Target, a DUF5615 domain-containing protein from Cytophagales: MLMLILDAHIPPGLALWITSTFNLECYSAVYLNLRDSNDRENFFAAREKNAIVITKDDDFVSLLNRHGAPPKVIWLTCGNTSKNRLREIFEKNLFRAIQLLETTDLVEITGH

Starting binder, a nanobody (VHH): QVQLVESGGGLVQAGGSLRLSCAASGFTLSRYTVAWFRRAPGKEREFVAAISESLGLIYYADSVKGRFTISRDHAKNTVSLQMNSLRPEDTAVYYCAASRGVSVDGYYSGRFLYWGQGTRVTVSA

Here is the predicted structure of the unmutated complex.
């Protein structure tokens, strides 16, 4: 029921890991053939799917502010991090971030 | 039209208290992260405190922890900052700001889109 899309800047292998670890439906934008799409095209594609987008890109946050949800957005501001560090951040925060999206359209995960 | 208006500033002696209020019109603050910032003369604006509705998350700058309390009144659509044990270095113009985003593990670090005009607080020695 709940669908997550990882922005192309996030390692694509994390989509499978999230799917198996959290029992969620998670896809990478790379697998959705959105590699050559601009942020605006990806935003409206995510809207069509009623997905939650996980992104590091503040331009995507700007699109949300301008156009509203859907999609809802999880914004990672943890900087450049290893795949292992991203797993730790998601283990700690992902379910709570999804819960918060019930009452807001944008959740930041700082990694702190 | 969305507006934030601060009130409650003034002159107070060191050790005293003030209560600032931030009132919103044109929208409901309950869906927003509301933060207080301050700017002392000749200095950059700095974060003071924030409250996020969804989790009841409250964050304070280290310089004000234990002295300031941020709270929300849903019926009045306001956010207040109770400032106790005031010091001369708390002298600043205090701004209320609101953002639609929340942070799960910190205060929201993105842009605050709505800002009040500010209320002046002066703490005399």

The site centres on a target strand, L106 to I109, with its flanking loops, a neighbouring helix and W75. The binder's CDR3 pairs with that strand through backbone hydrogen bonds from V102 and V104, while its D105 hydrogen-bonds to target T110 and G111 and its Y108 lies against target W75, L106 and E108. Residues are numbered sequentially along each chain, not by an antibody scheme.

All structures and changes in binding here are computed, not measured. Each mutant is made from the parent sequence, the best design up to that point.

## Mutant 1: positions 102 and 108

V102→A and Y108→W, both in CDR3, are predicted to weaken binding. Alanine trims a side chain that rests on target T104 and V107, while tryptophan enlarges the ring beside target W75. Either could spoil the fit, but the mutant cannot be placed reliably on the target.

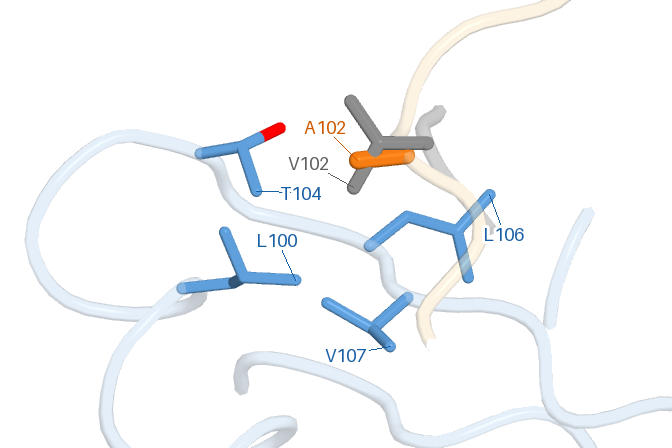
V102→A near target L100, T104, L106 and V107, with the old side chain gray, the new one orange and target residues blue. Throughout, dashed lines are the polar contacts of just the one model drawn; some don't hold up in repeat predictions, and the text doesn't count them.

## Mutant 2: positions 104 and 108

With V104→Q and Y108→V, predicted affinity is lower. The valine at 104 sits among target N93, R96, L100 and I109, a partly hydrophobic patch that may suit polar glutamine poorly. Position 108 also loses its ring, and no dependable complex emerges to distinguish the effects.

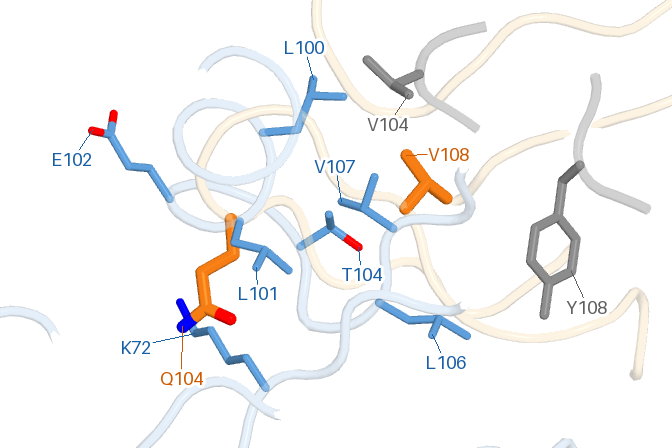
V104→Q and Y108→V laid onto the parent's pose, with target residues including L100, T104, L106 and V107.

## Mutant 3: positions 100 and 101

The CDR3 pair R100→K and G101→I is predicted to boost binding greatly, giving a new parent sequence. Glycine only grazes target L106, whereas isoleucine packs against W75, L106 and E108. Position 100 gives up a backbone hydrogen bond to target T104, and binder Y59 and V104 gain bonds to target R96. Covering hydrophobic surface with isoleucine is a plausible benefit, though neither edit is tested alone.

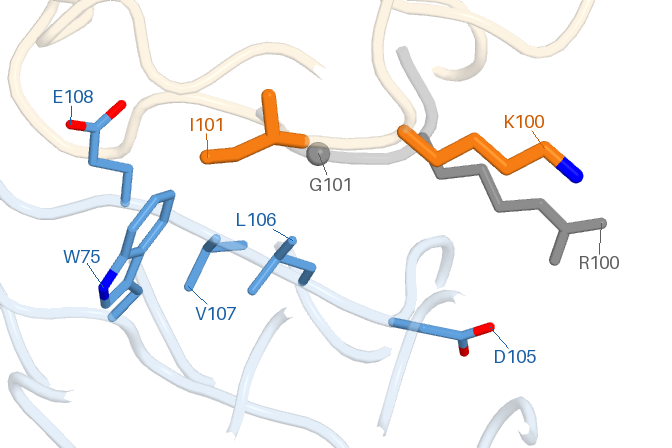
G101→I and R100→K beside target W75 and D105 to E108.

## Mutant 4: positions 101 and 109

I101→N with S109→H in CDR3 is expected to reduce affinity. Asparagine still meets target W75 and L106 and now hydrogen-bonds to E108. Histidine trades serine's side-chain bond to target E108 for contacts with T77 and T110, and the bonds to target R96 disappear. New polar contacts may not repay the cost of shedding water.

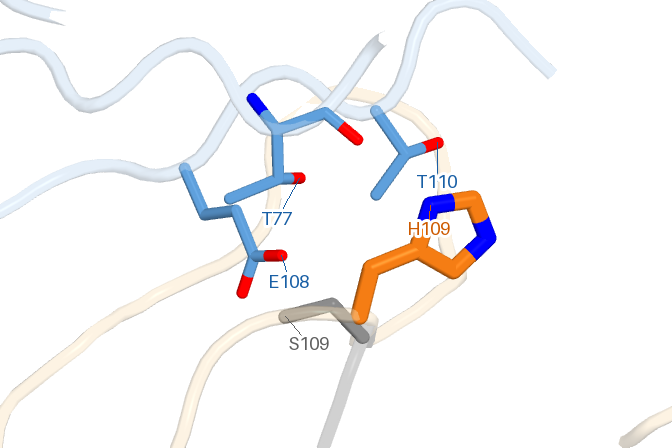
S109→H with target T77, E108 and T110.

## Mutant 5: positions 104 and 108

The mutant carrying V104→L and Y108→F is predicted to bind much more weakly. Leucine reaches target L100, but positions 104 and 59 lose their hydrogen bonds to target R96. Either ring at 108 only brushes the target. The longer leucine may shift the loop against the helix, although the missing tyrosine hydroxyl could also matter.

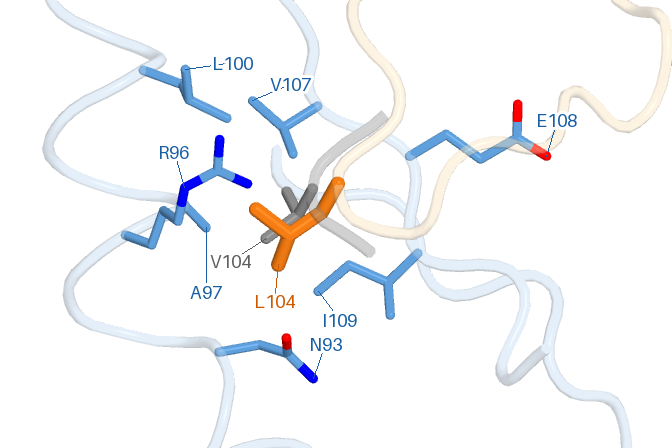
V104→L among target N93, R96, A97, L100, V107 and I109.

## Mutant 6: position 105

D105→F in CDR3 is predicted to diminish binding sharply. The binder's aspartate hydrogen-bonds to target T110 and the backbone of T110 and G111. A phenyl ring cannot make those bonds, which probably explains why no convincing bound arrangement is found.

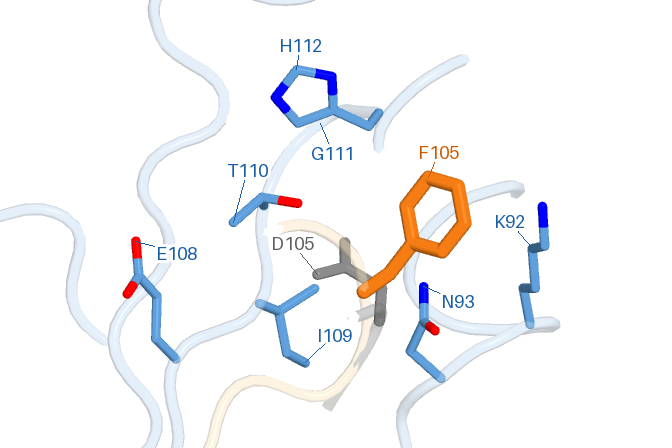
D105→F near target N93, I109, T110, G111 and H112.

## Mutant 7: positions 101 and 111

Predicted affinity is far lower after the CDR3 edits I101→R and R111→F. The new arginine keeps the packing partners of position 101 and forms a salt bridge with target E108. Phenylalanine stays on target W75 but forfeits the salt bridge to D58 and contact with T77. The bonds to target R96 also go, so gaining one charge pair apparently cannot offset these losses.

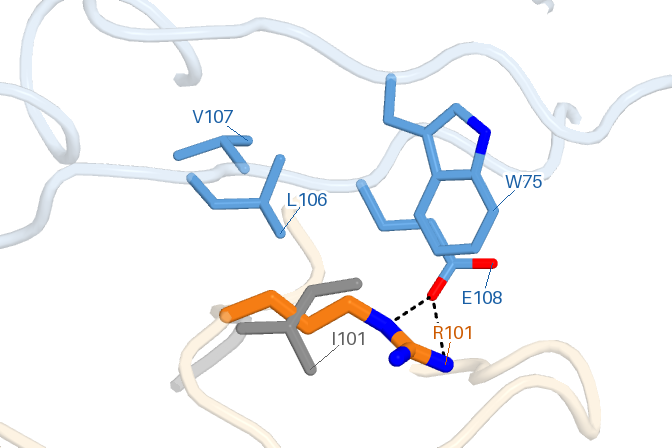
I101→R beside target W75, L106, V107 and E108.

## Mutant 8: positions 101 and 104

Together, I101→V and V104→L are predicted to weaken binding substantially. Valine, one carbon smaller, no longer reaches target W75, and leucine again loses the backbone bond to target R96. Binder V102 also unpairs from target L106. Size seems to matter here even among similar hydrophobic residues.

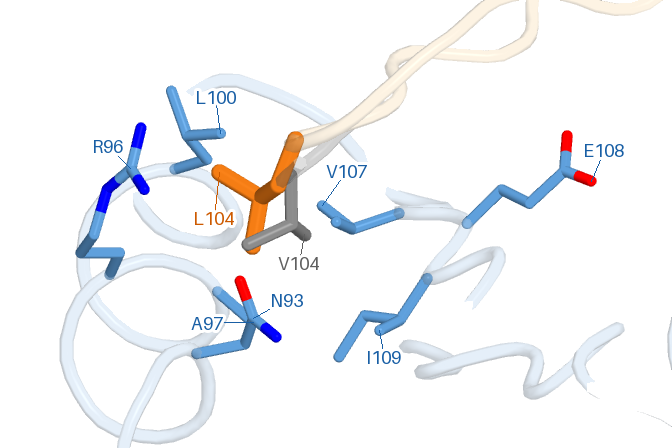
V104→L with target N93, R96, A97, L100 and V107 to I109.

## Mutant 9: positions 29 and 55

L29→F in CDR1 and L55→V in CDR2 are expected to enhance affinity, and both join the parent sequence. Position 29 has no persistent target contact before or after, and either side chain at 55 rests on target L100. The contacts do not explain the gain.

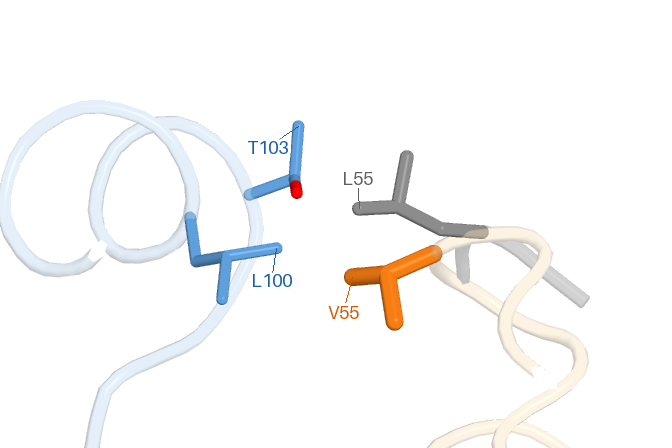
L55→V near target L100 and T103.

## Mutant 10: positions 57 and 104

Combining L57→Y in CDR2 with V104→D gives much lower predicted affinity, and no trustworthy pose. In the parent sequence, L57 touches target L100, and V104 nestles against target A97, V107 and I109. Burying a charge there is probably costly, though the bulkier tyrosine may contribute.

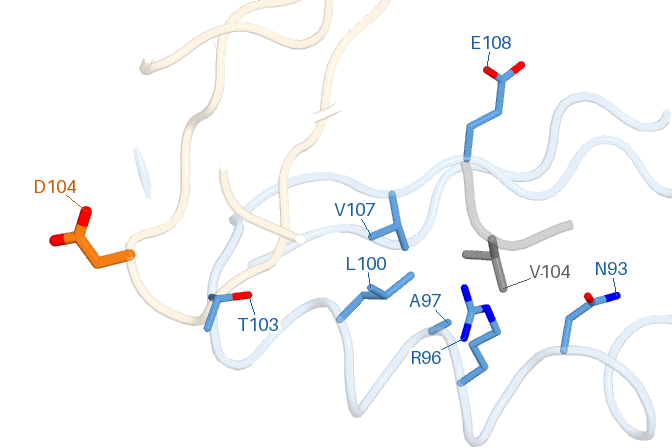
V104→D laid onto the parent's pose, near target N93, R96, A97, L100 and V107.

## Mutant 11: positions 101 and 102

I101→N plus V102→H is predicted to diminish binding greatly. Asparagine loses target W75 and merely skims L106 and E108. Histidine keeps target T104 but gives up packing with L100 and backbone pairing with L106. These more polar residues appear to loosen both hydrophobic contact and strand pairing.

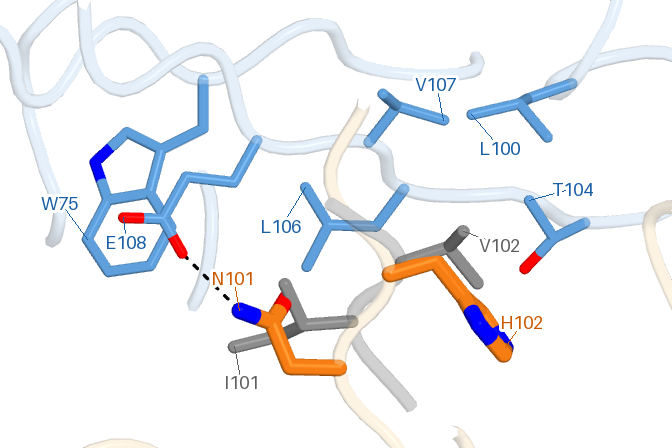
V102→H and I101→N with target W75, L100, T104 and L106 to E108.

## Mutant 12: positions 55 and 111

With V55→N and R111→N, the nanobody is predicted to bind more weakly. Position 55 still touches target L100. At 111, short, neutral asparagine retains target W75 but loses T77 and the D58 salt bridge. Mutant 7 shares those losses, suggesting that arginine's reach and charge are useful.

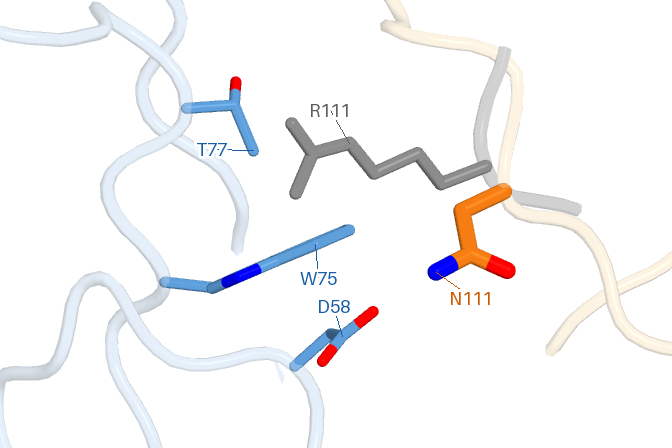
R111→N beside target D58, W75 and T77.

## Mutant 13: position 103

S103→H in CDR3 is expected to reduce affinity severely. Serine has only slight contact with target L100 and E108, but lies between the two valines that pair with the strand. A bulky ring may disturb that segment; without a reliable model of the complex, this remains an inference.

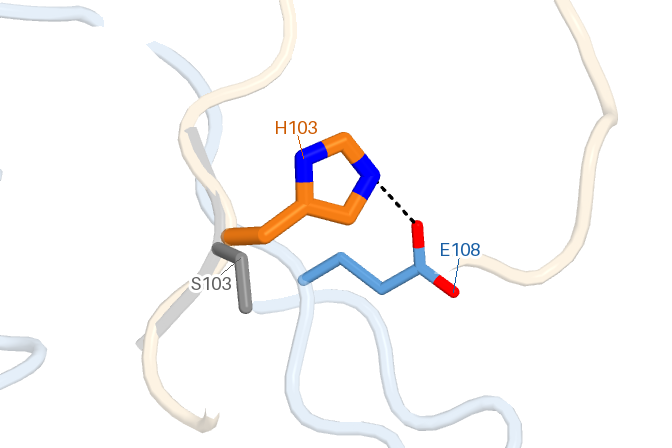
S103→H next to target E108.

## Mutant 14: position 108

Y108→R is predicted to weaken binding considerably. Neither side chain makes much target contact, yet binder V102 loses its backbone bond to target L106, and V104 loses packing with target V107 and E108. Binder R111 gains a salt bridge to target E108. The harm may be indirect, through the shape of CDR3.

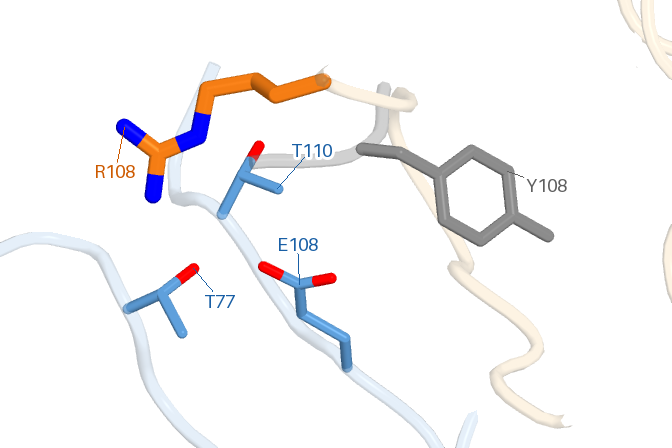
Y108→R near target T77, E108 and T110.

## Mutant 15: positions 31 and 105

R31→Y in CDR1 with D105→L makes predicted affinity far lower. Position 31 loses only a glancing contact. Leucine touches target H112 but makes none of aspartate's hydrogen bonds to T110, G111 and H112. In light of mutant 6, that is the likelier cause.

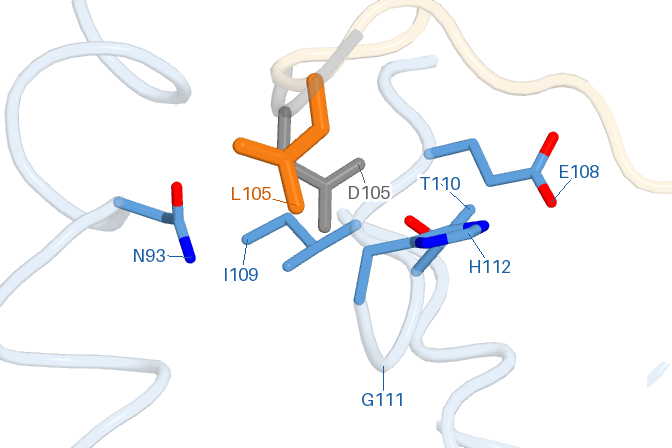
D105→L with target N93 and E108 to H112.

## Mutant 16: position 107

Y107→T in CDR3 is predicted to strengthen binding and enters the parent sequence. Threonine lies against target T110 and H112, just as tyrosine does. Binder S109 gains contact with target T77, while V104 loses packing with target E108. The smaller residue may let the loop settle better, though the contacts offer little explanation.

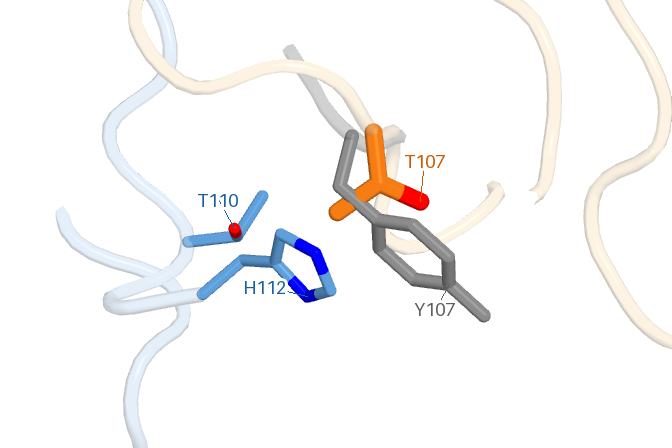
Y107→T against target T110 and H112.

## Mutant 17: positions 57 and 105

The mutant with L57→Y and D105→E is predicted to bind far more weakly. Glutamate preserves aspartate's hydrogen bonds and adds packing with target N93 and G111. Tyrosine keeps target L100 and bonds to R96, while binder V104 loses its own bond to that arginine. Despite the added contacts, either larger side chain may push the interface out of alignment.

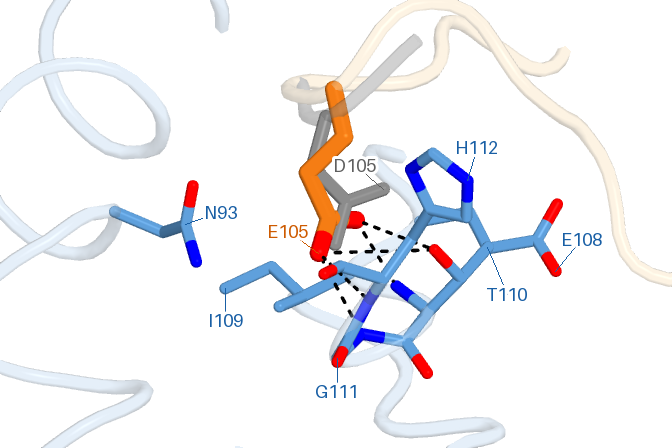
D105→E beside target N93 and E108 to H112.

## Mutant 18: positions 112 and 113

F112→G and L113→F in CDR3 are predicted to boost binding, and both are kept. Glycine just brushes target W75, where phenylalanine has no lasting contact, and position 113 loses a faint contact with target N65. These shifts do not account for the gain, which might reflect loop conformation.

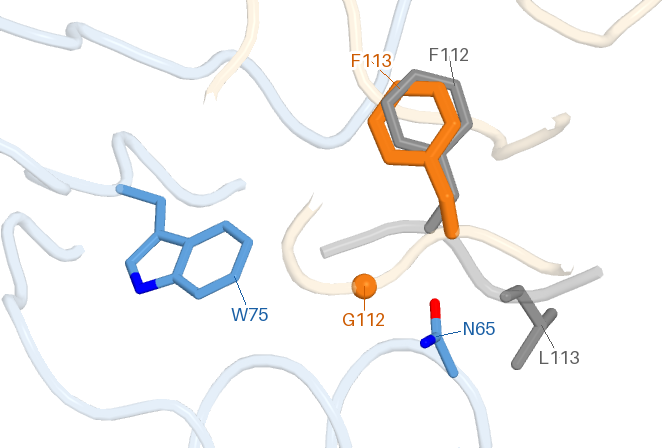
F112→G and L113→F with target N65 and W75.

## The resulting design

Mutant 18 is the best design overall: QVQLVESGGGLVQAGGSLRLSCAASGFTFSRYTVAWFRRAPGKEREFVAAISESVGLIYYADSVKGRFTISRDHAKNTVSLQMNSLRPEDTAVYYCAASKIVSVDGTYSGRGFYWGQGTRVTVSA

It carries L29→F, L55→V, R100→K, G101→I, Y107→T, F112→G and L113→F. It is predicted to bind much more tightly than the starting nanobody, with a confidently modelled interface.

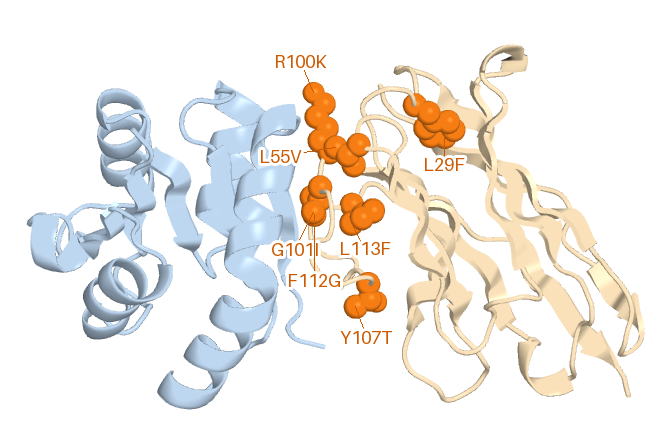
The whole final complex, with the target pale blue, the binder pale orange and side chains that differ from the start as orange spheres.

## What this target wants

The predictions favor a CDR3 that pairs its backbone with target L106 and E108, using compact valines at 102 and 104. Beside them, they favor isoleucine at 101 to cover target W75 and L106, aspartate at 105 to hydrogen-bond with the target's T110 loop, and arginine at 111 to reach target D58. Supporting contacts come from a small threonine at 107, from S109 bonding to target E108, and from CDR2, where L57 meets target L100 and Y59 bonds to target R96.

They disfavor phenylalanine at binder position 105, as well as histidine at 103 and arginine at 108, two positions that hardly contact the target. Evidence from paired edits, which is less certain, also argues against polar or smaller residues at 101, replacing either valine, leucine or glutamate at 105, tyrosine at 57 and removing the charge at 111. Overall, predicted affinity seems to depend more on a close fit along the target strand than on adding contacts.